Substitutions in a minibinder against ATP synthase subunit delta

The binder covered a largely helical surface of ATP synthase subunit delta from a Zetaproteobacteria bacterium, where a strip of nonpolar side chains ran between charged ones. All structures and outcomes described here were computed, and none was measured in an experiment.

Target sequence, possibly one domain of the protein: MSTQQVSRRYARALYDLIVEGVSLQSGLQKLAAACSVDGVSAILAAPTIKPERKVALLEKVIADEPKELHRLVQLLAQRNKLVLLPEIARLVEDMVRASRDEVTAEVTVASETSPEVERKIAEALARSVGKKVSLRTRRNPEILGGLIVRIGDRLIDYSLRTRLEAMRQAIAGQK

Starting binder, 65 residues: PPPWAPLFIQMEKEKGDKNLDFYYKKFKENFEGDEEARDIFKYLLIQLILRNGSEKAQKVLDELD

In silico complex, binder last:
């Protein structure tokens, strides 16, 4: 099993705790920074140093952090995997960033749309916002025609003229 | 769906280690040679260790390694 596969397993478990509301991100960043110092990484990798000594070194870094993070340090120390902490922290940050890079767009239409049309709308919106987009469609015949999109606090009116103009700006990408 | 999914979904839903001996027995009986099932089971054990401080889950993880 590659070290990357092992690191992903731990990172996924930690990400699940973050989704459940455990505040781990700051403490993980502190651990990764500490483990990235050359002298520290050599100590953490040394099989001749007992896990309890490695834990004691890192416990000072996370003294005020949740118990789940203390358990992580103990678990990794016992399995001689503390050196993975920088990679684990990076993978967790990537998972958090990816979840923030997905937004839900509420799309209001006058009549039902096909799944194919919905996929094309999601793809166009994703290019516009630079994030993965999940659609939730609603019908409101009172809009008479066209498309209304809500992403977060923003409301976007896709009348024929406005839609063409908005798509041109979204495709232009910009920063 | 993977053949291990019903078992592991039930295990994750319980959120504790009360029935861990049962799940470990079923894993060994039905999925021991399945690398994907083994990886998912280890992930669930890590969840129990981190979330609950489960010493049972730690021992099972040590046995799998």
């Amino acid at each position: 099993m590659s070290t990357q596969q092992v690191s992903r397993r731990y990172a996924r478990a930690l990400y699940d705790l973050i989704v459940e509301g455990v505040s781990l991100q700051s403490g993980l960043q502190k651990l990764a920074a500490a483990c990235s110092v050359d002298g520290v990484s050599a100590i953490l990798a040394a099989p001749t140093i007992k896990p309890e000594r490695k834990v004691a070194l890192l416990e000072k870094v996370i003294a005020d952090e949740p118990k789940e993070l203390h358990r992580l340090v103990q678990l990794l120390a016992q399995r001689n995997k503390l050196v993975l902490l920088p990679e684990i922290a990076r993978l967790v940050e990537d998972m958090v960033r990816a979840s923030r890079d997905e937004v839900t767009a509420e799309v209001t239409v006058a009549s039902e749309t096909s799944p194919e049309v919905e996929r094309k709308i999601a793809e166009a919106l994703a290019r516009s916002v630079g994030k993965k987009v999940s659609l939730r469609t609603r019908r409101n015949p009172e809009i008479l025609g066209g498309l209304i999109v809500r992403i977060g606090d923003r409301l976007i009116d896709y009348s024929l003229r406005t839609r063409l103009e908005a798509m041109r700006q979204a495709i232009a990408g910009q920063k | 769906p993977p053949p291990w999914a019903p078992l592991f979904i039930q295990m994750e839903k319980e959120k504790g280690d009360k029935n861990l001996d049962f799940y470990y027995k079923k894993f060994k009986e039905n999925f021991e040679g399945d690398e994907e099932a083994r990886d998912i089971f280890k992930y669930l054990l890590i969840q129990l260790i981190l979330r609950n401080g489960s010493e049972k889950a730690q021992k099972v993880l040590d046995e799998l390694d």

The target's strip comprised Tyr10, Ala13, Leu14, Leu17, Leu72 and Leu75, bordered by basic Arg9, Arg12, Arg71 and Arg79 and acidic Asp16 and Glu20. The binder laid its third helix along it, while its fourth helix reached Gln78 and Arg79. Each step altered the incumbent, the best design so far, and was compared with it. Substituted positions always belong to the binder, and their contact partners to the target.

Step 1 introduced I49D in helix 3, where Ile49 rested against Leu75. Predicted affinity was essentially unchanged, and the incumbent stayed. Asp49 only grazed Arg71 and Leu75, and the binder also lost contacts from Gln47 to Ala13 and Gln58 to Gln78. The nonpolar contact at position 49 thus appeared dispensable.

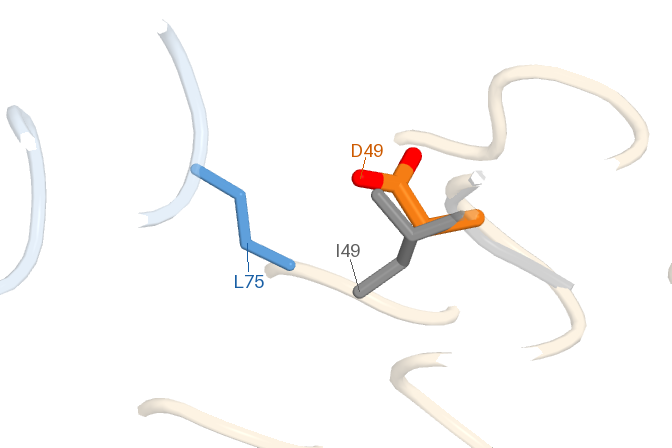
I49D beside target Leu75, with the old side chain in gray, the new one in orange and the target in blue. Only one of the repeated predictions is pictured each time, with dashes for its possible hydrogen bonds; the discussion ignores those that don't recur across predictions.

Step 2 combined D39N/L61A. Asp39, in helix 3, formed a salt bridge with Arg9, and Leu61, in helix 4, leaned on Arg79. Computed binding went down, and both were discarded. Asn39 offered Arg9 a neutral hydrogen bond, Ala61 scarcely reached Arg79, and Gln47 left Ala13. Either the lost charge or the smaller side chain could have been responsible.

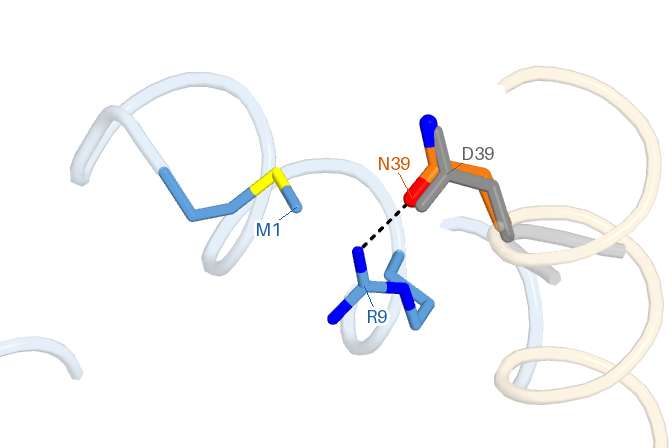
D39N with target Met1 and Arg9.

In step 3, G53D replaced a loop glycine that lay just within reach of Arg71. The variant scored far below the incumbent and could not be placed reliably on the target. Glycine permits backbone angles that other residues resist, so the turn after helix 3 may have depended on it.

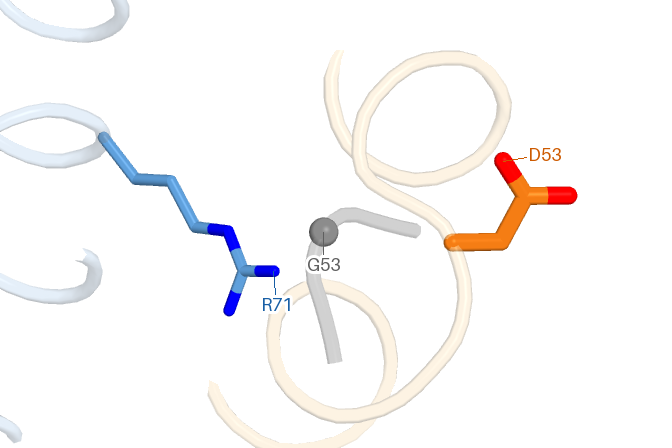
G53D near target Arg71, with the variant overlaid on the earlier pose.

Step 4 made Y43M in helix 3. Tyr43 lay against Arg12, Ala13 and Asp16 and hydrogen-bonded to the aspartate. Predicted affinity increased greatly, and this design became the incumbent. Met43 kept Arg12 and Ala13, gave up Asp16 and settled against Arg9. A flexible, nonpolar chain probably fitted the alanine and the arginines' aliphatic stems better than a rigid ring, outweighing the lost hydrogen bond.

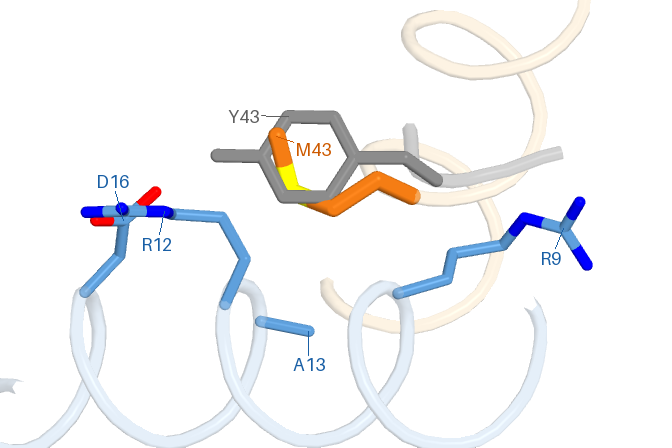
Y43M among target Arg9, Arg12, Ala13 and Asp16.

Step 5 paired R51E/D65Y. Arg51, in helix 3, touched Leu17, formed a salt bridge with Glu20 and made a backbone hydrogen bond to Arg71, while terminal Asp65 paired with Arg79. Computed binding fell steeply, and no dependable pose emerged. Repulsion between Glu51 and Glu20 was a plausible cause, although the tyrosine's share could not be separated.

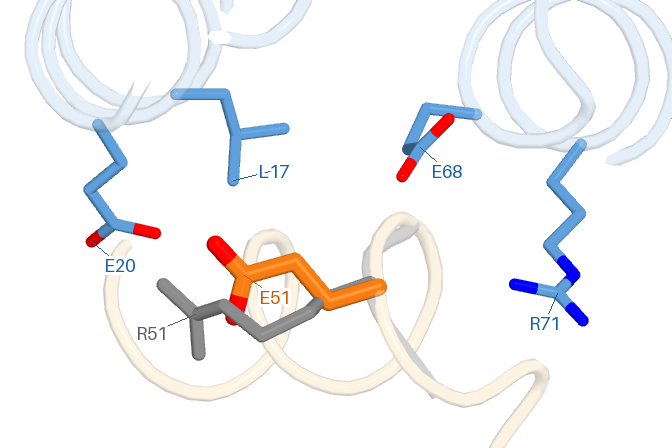
R51E overlaid on the earlier pose, with target Leu17, Glu20, Glu68 and Arg71.

Step 6, D39H/D65E, altered the aspartates that formed salt bridges with Arg9 and Arg79, respectively. It scored below the incumbent and was set aside. His39 touched Met1 and hydrogen-bonded to Arg9, while Glu65 preserved its bridge. As in step 2, the loss of charge at position 39 was a likely cost, though again not isolated.

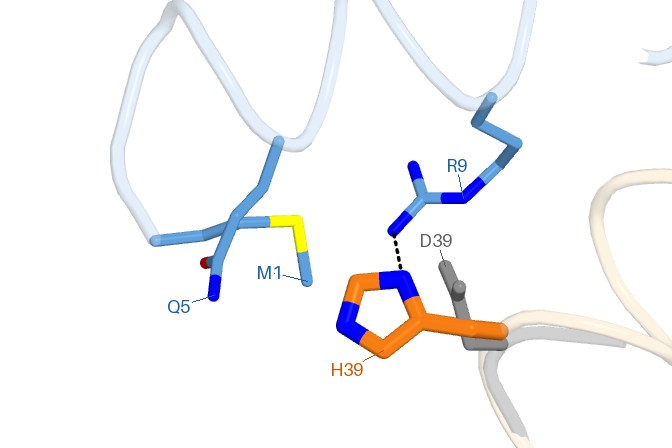
D39H with target Met1, Gln5 and Arg9.

Step 7 introduced I46W/Q47R in the middle of helix 3. Ile46 contacted Arg9, Tyr10, Ala13 and Leu75, and Gln47 touched Ala13 and hydrogen-bonded to Asp16. Predicted affinity decreased sharply. Arg47 formed a salt bridge with Asp16 and Asp39 moved against Arg9, but Trp46 and Met43 both lost Ala13, Lys42 left Arg9, and Lys15 lost its bridge to Glu20. The bulky indole may have wedged the helix away, though neither substitution was tested alone.

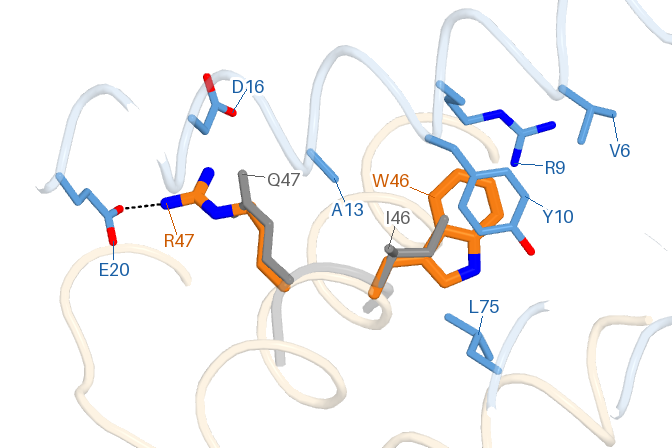
I46W/Q47R with target Arg9, Tyr10, Ala13, Asp16 and Leu75.

In step 8, I49E again changed the isoleucine beside Leu75. Computed binding went down. Glu49 retained Leu75 and formed a salt bridge with Arg79, while Asp65 lost its own bridge to that arginine. The longer acid seemed to trade one ion pair for another, but the contacts did not fully explain why it fared worse than aspartate.

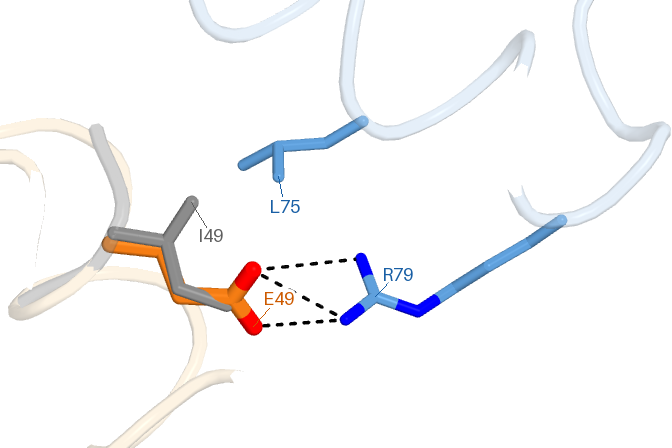
I49E with target Leu75 and Arg79.

Step 9 combined I49R/Q58G, replacing the same isoleucine and a helix 4 glutamine that by then only brushed Gln78. This design scored far below the incumbent. Arg49 kept Leu75 and hydrogen-bonded to Gln74 but came close to Arg71, while Gly58 made marginal contact with Arg79. Charge repulsion and a helix loosened by glycine were both possible causes.

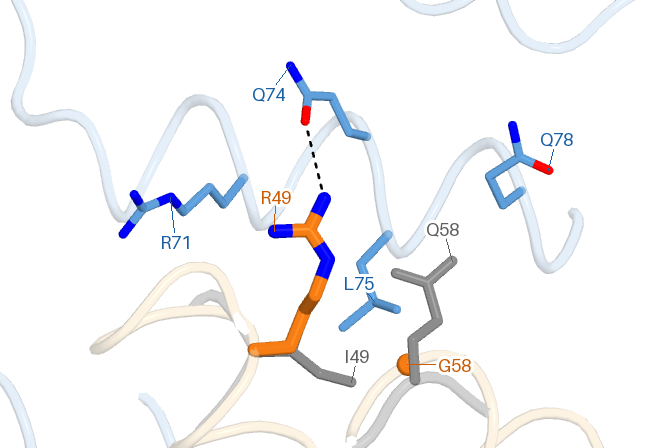
I49R/Q58G with target Arg71, Gln74, Leu75 and Gln78.

Step 10 tested L50M in helix 3. Leu50 nestled among Leu14, Leu17, Arg71 and Leu72, with a backbone hydrogen bond to Arg71. Predicted affinity held steady, so leucine remained. Met50 preserved the leucine contacts and hydrogen bond and reached Glu68, although Arg51 lost Leu17. The pocket apparently accepted another nonpolar chain of similar volume.

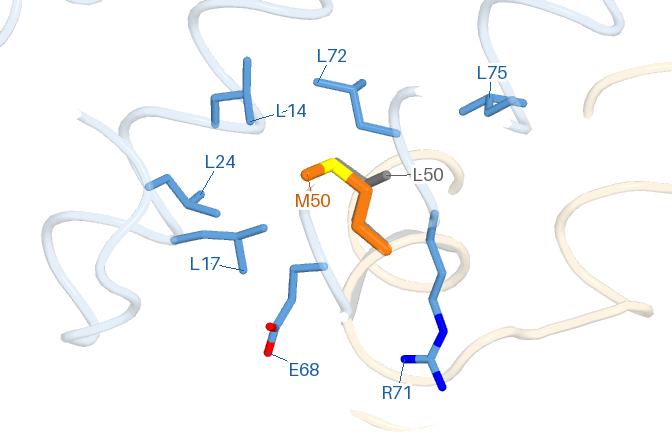
L50M among target Leu14, Leu17, Glu68, Arg71 and Leu72.

Step 11, K42Q, changed a helix 3 lysine that lay against Arg9 despite their shared positive charge. The variant scored about level with the incumbent and was not adopted. Gln42 maintained the contact and added a hydrogen bond, suggesting that the original repulsion had cost little.

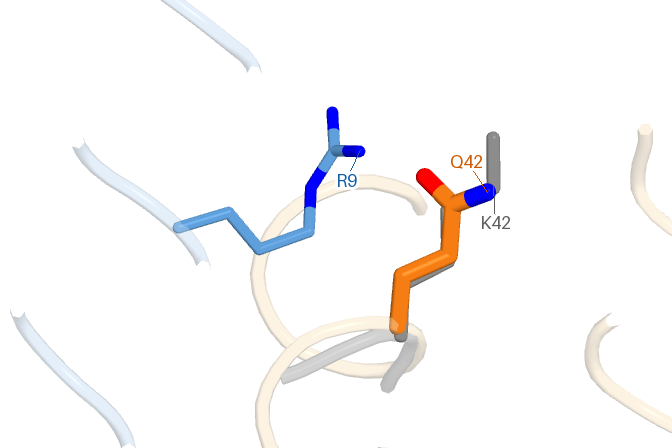
K42Q beside target Arg9.

Step 12 paired E12A/Q47K. Glu12, in helix 1, had been near Asp16 in the starting design but now had no persistent partner, while Gln47 contacted Ala13 and Asp16. Predicted affinity increased, and both substitutions entered the incumbent. Ala12 made no lasting contact, whereas Lys47 stretched across Ala13, Asp16 and Leu17 and formed salt bridges with Asp16 and Glu20. Both changes made the binder more positive, which plausibly suited this acidic patch, but their contributions were not separated.

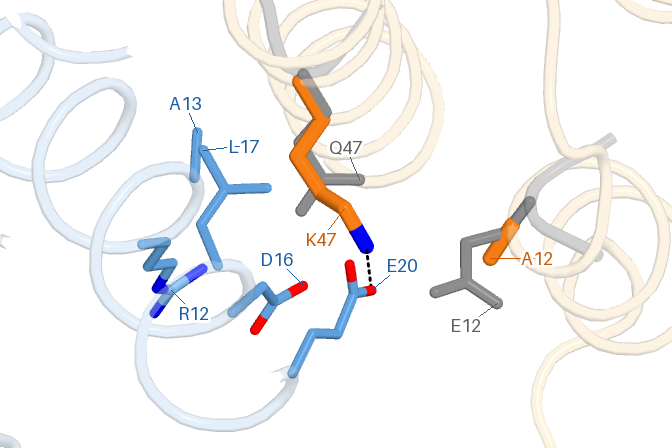
E12A/Q47K with target Ala13, Asp16, Leu17 and Glu20.

In step 13, K13A/V60A shortened residues in helices 1 and 4, neither of which consistently touched the target. Computed binding hardly moved, and the pair was not kept. The alanines likewise stayed clear of the interface.

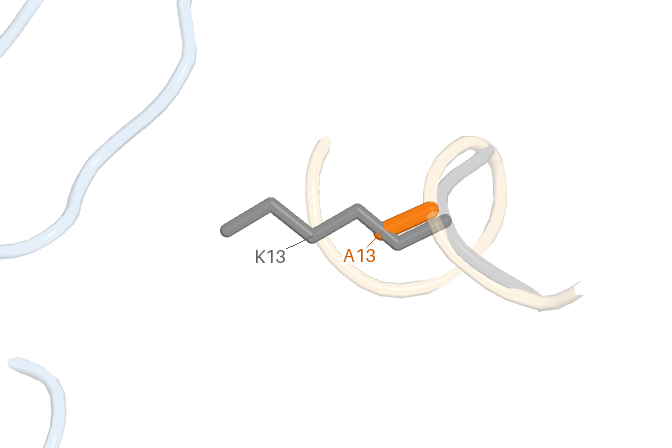
K13A with the old binder overlaid on the new pose and no target residue near enough to draw.

Step 14 applied L50Y to the leucine seated among Leu14, Leu17, Arg71 and Leu72. Predicted affinity decreased markedly. The binder adopted a different pose, with Tyr50 against Lys67, Glu68 and Arg71 and away from the leucines. Its hydroxyl-bearing ring was probably too large and polar for the pocket.

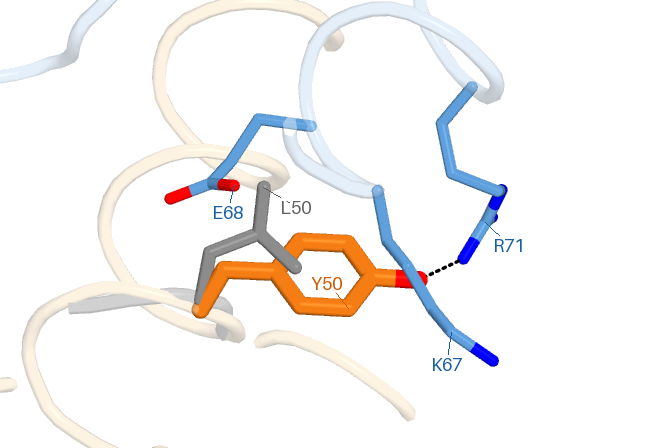
L50Y with target Lys67, Glu68 and Arg71, the old binder overlaid on the new pose.

Step 15 made D65N at the terminal aspartate, which rested on Arg79 and formed a salt bridge with it. The design scored about the same as the incumbent, which was retained. Asn65 left Arg79 and only skimmed Met1, so this bridge seemed to contribute little.

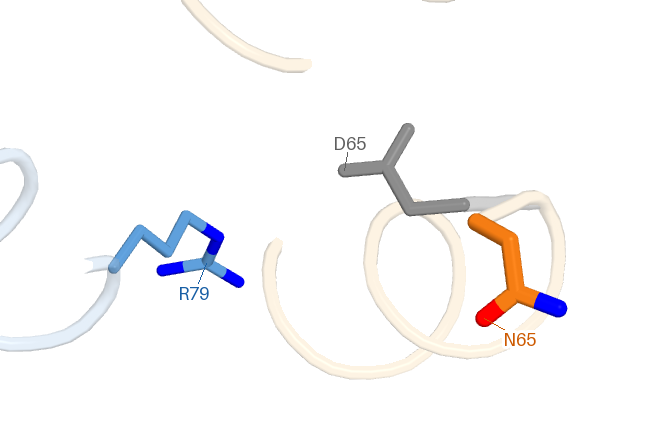
D65N with target Arg79.

Step 16 placed L50W at the leucine in the Leu14, Leu17 and Leu72 pocket. Computed binding went down substantially. Trp50 kept the original partners and backbone hydrogen bond and added Tyr10, Ala13 and Leu75. Together with the methionine and tyrosine variants, this suggested a size limit: the broader contact probably reflected crowding.

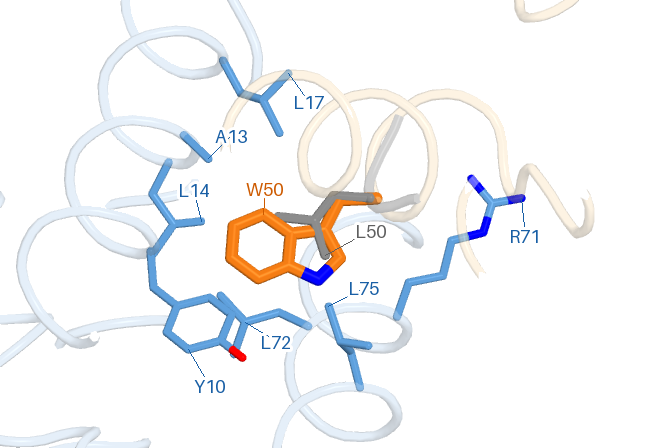
L50W among target Tyr10, Ala13, Leu14, Leu17, Arg71, Leu72 and Leu75.

Step 17 combined G16T/K47V. Gly16, in a loop, had no regular partner, while Lys47 touched Ala13 and Leu17 and bridged Asp16 and Glu20. Predicted affinity showed no clear change, and the incumbent stood. Thr16 stayed off the target, and Val47 touched only Ala13. Unless threonine compensated, the lysine's salt bridges were not essential, which cautioned against crediting them alone for step 12.

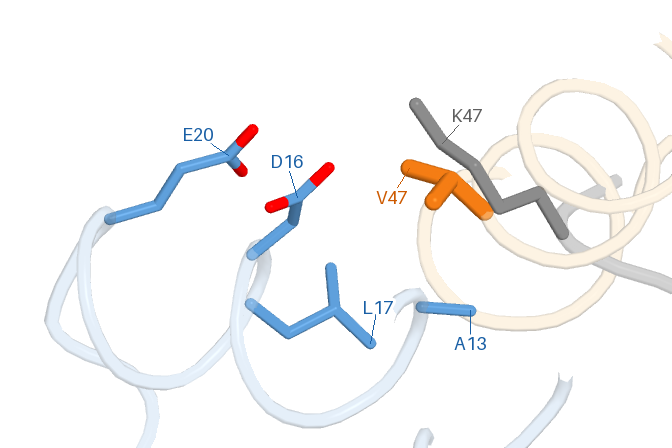
K47V with target Ala13, Asp16, Leu17 and Glu20.

The best design carried E12A/Y43M/Q47K and scored far above the starting binder, with a confidently modelled interface.

Final binder: PPPWAPLFIQMAKEKGDKNLDFYYKKFKENFEGDEEARDIFKMLLIKLILRNGSEKAQKVLDELD

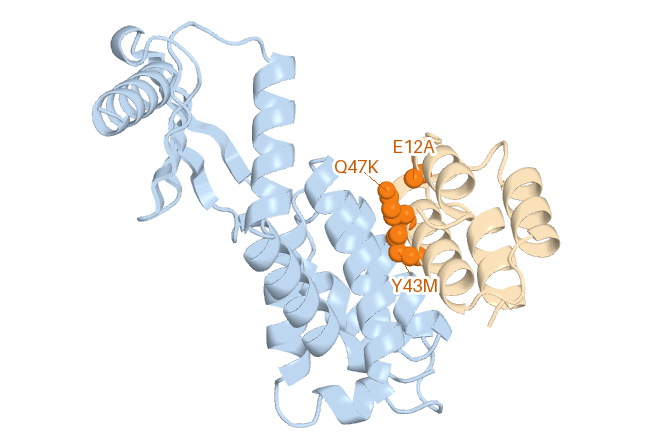
The final complex, with the target in pale blue, the binder in pale orange and the side chains that differ from the start as orange spheres.

Overall, the predictions favored a binder whose third helix met the target's nonpolar strip with medium-sized aliphatic side chains. The clearest preferences were methionine over tyrosine at position 43, against Arg9, Arg12 and Ala13, and leucine or methionine at position 50, in the leucine pocket. Isoleucine at 46 completed this core. Paired substitutions gave weaker support for keeping Asp39 opposite the target's Arg9, Arg51 opposite Glu20 and Leu61 against Arg79.

Lysine at 47 with alanine at 12 was also favored, although valine at 47 was tolerated alongside G16T. Positions 42 and 65 accepted neutral amides, and position 49 accepted aspartate. The predictions argued against aromatic rings at 50, glutamate at 49 and aspartate in place of Gly53 and, less certainly, against tryptophan at 46, arginine at 49 and an acid at 51.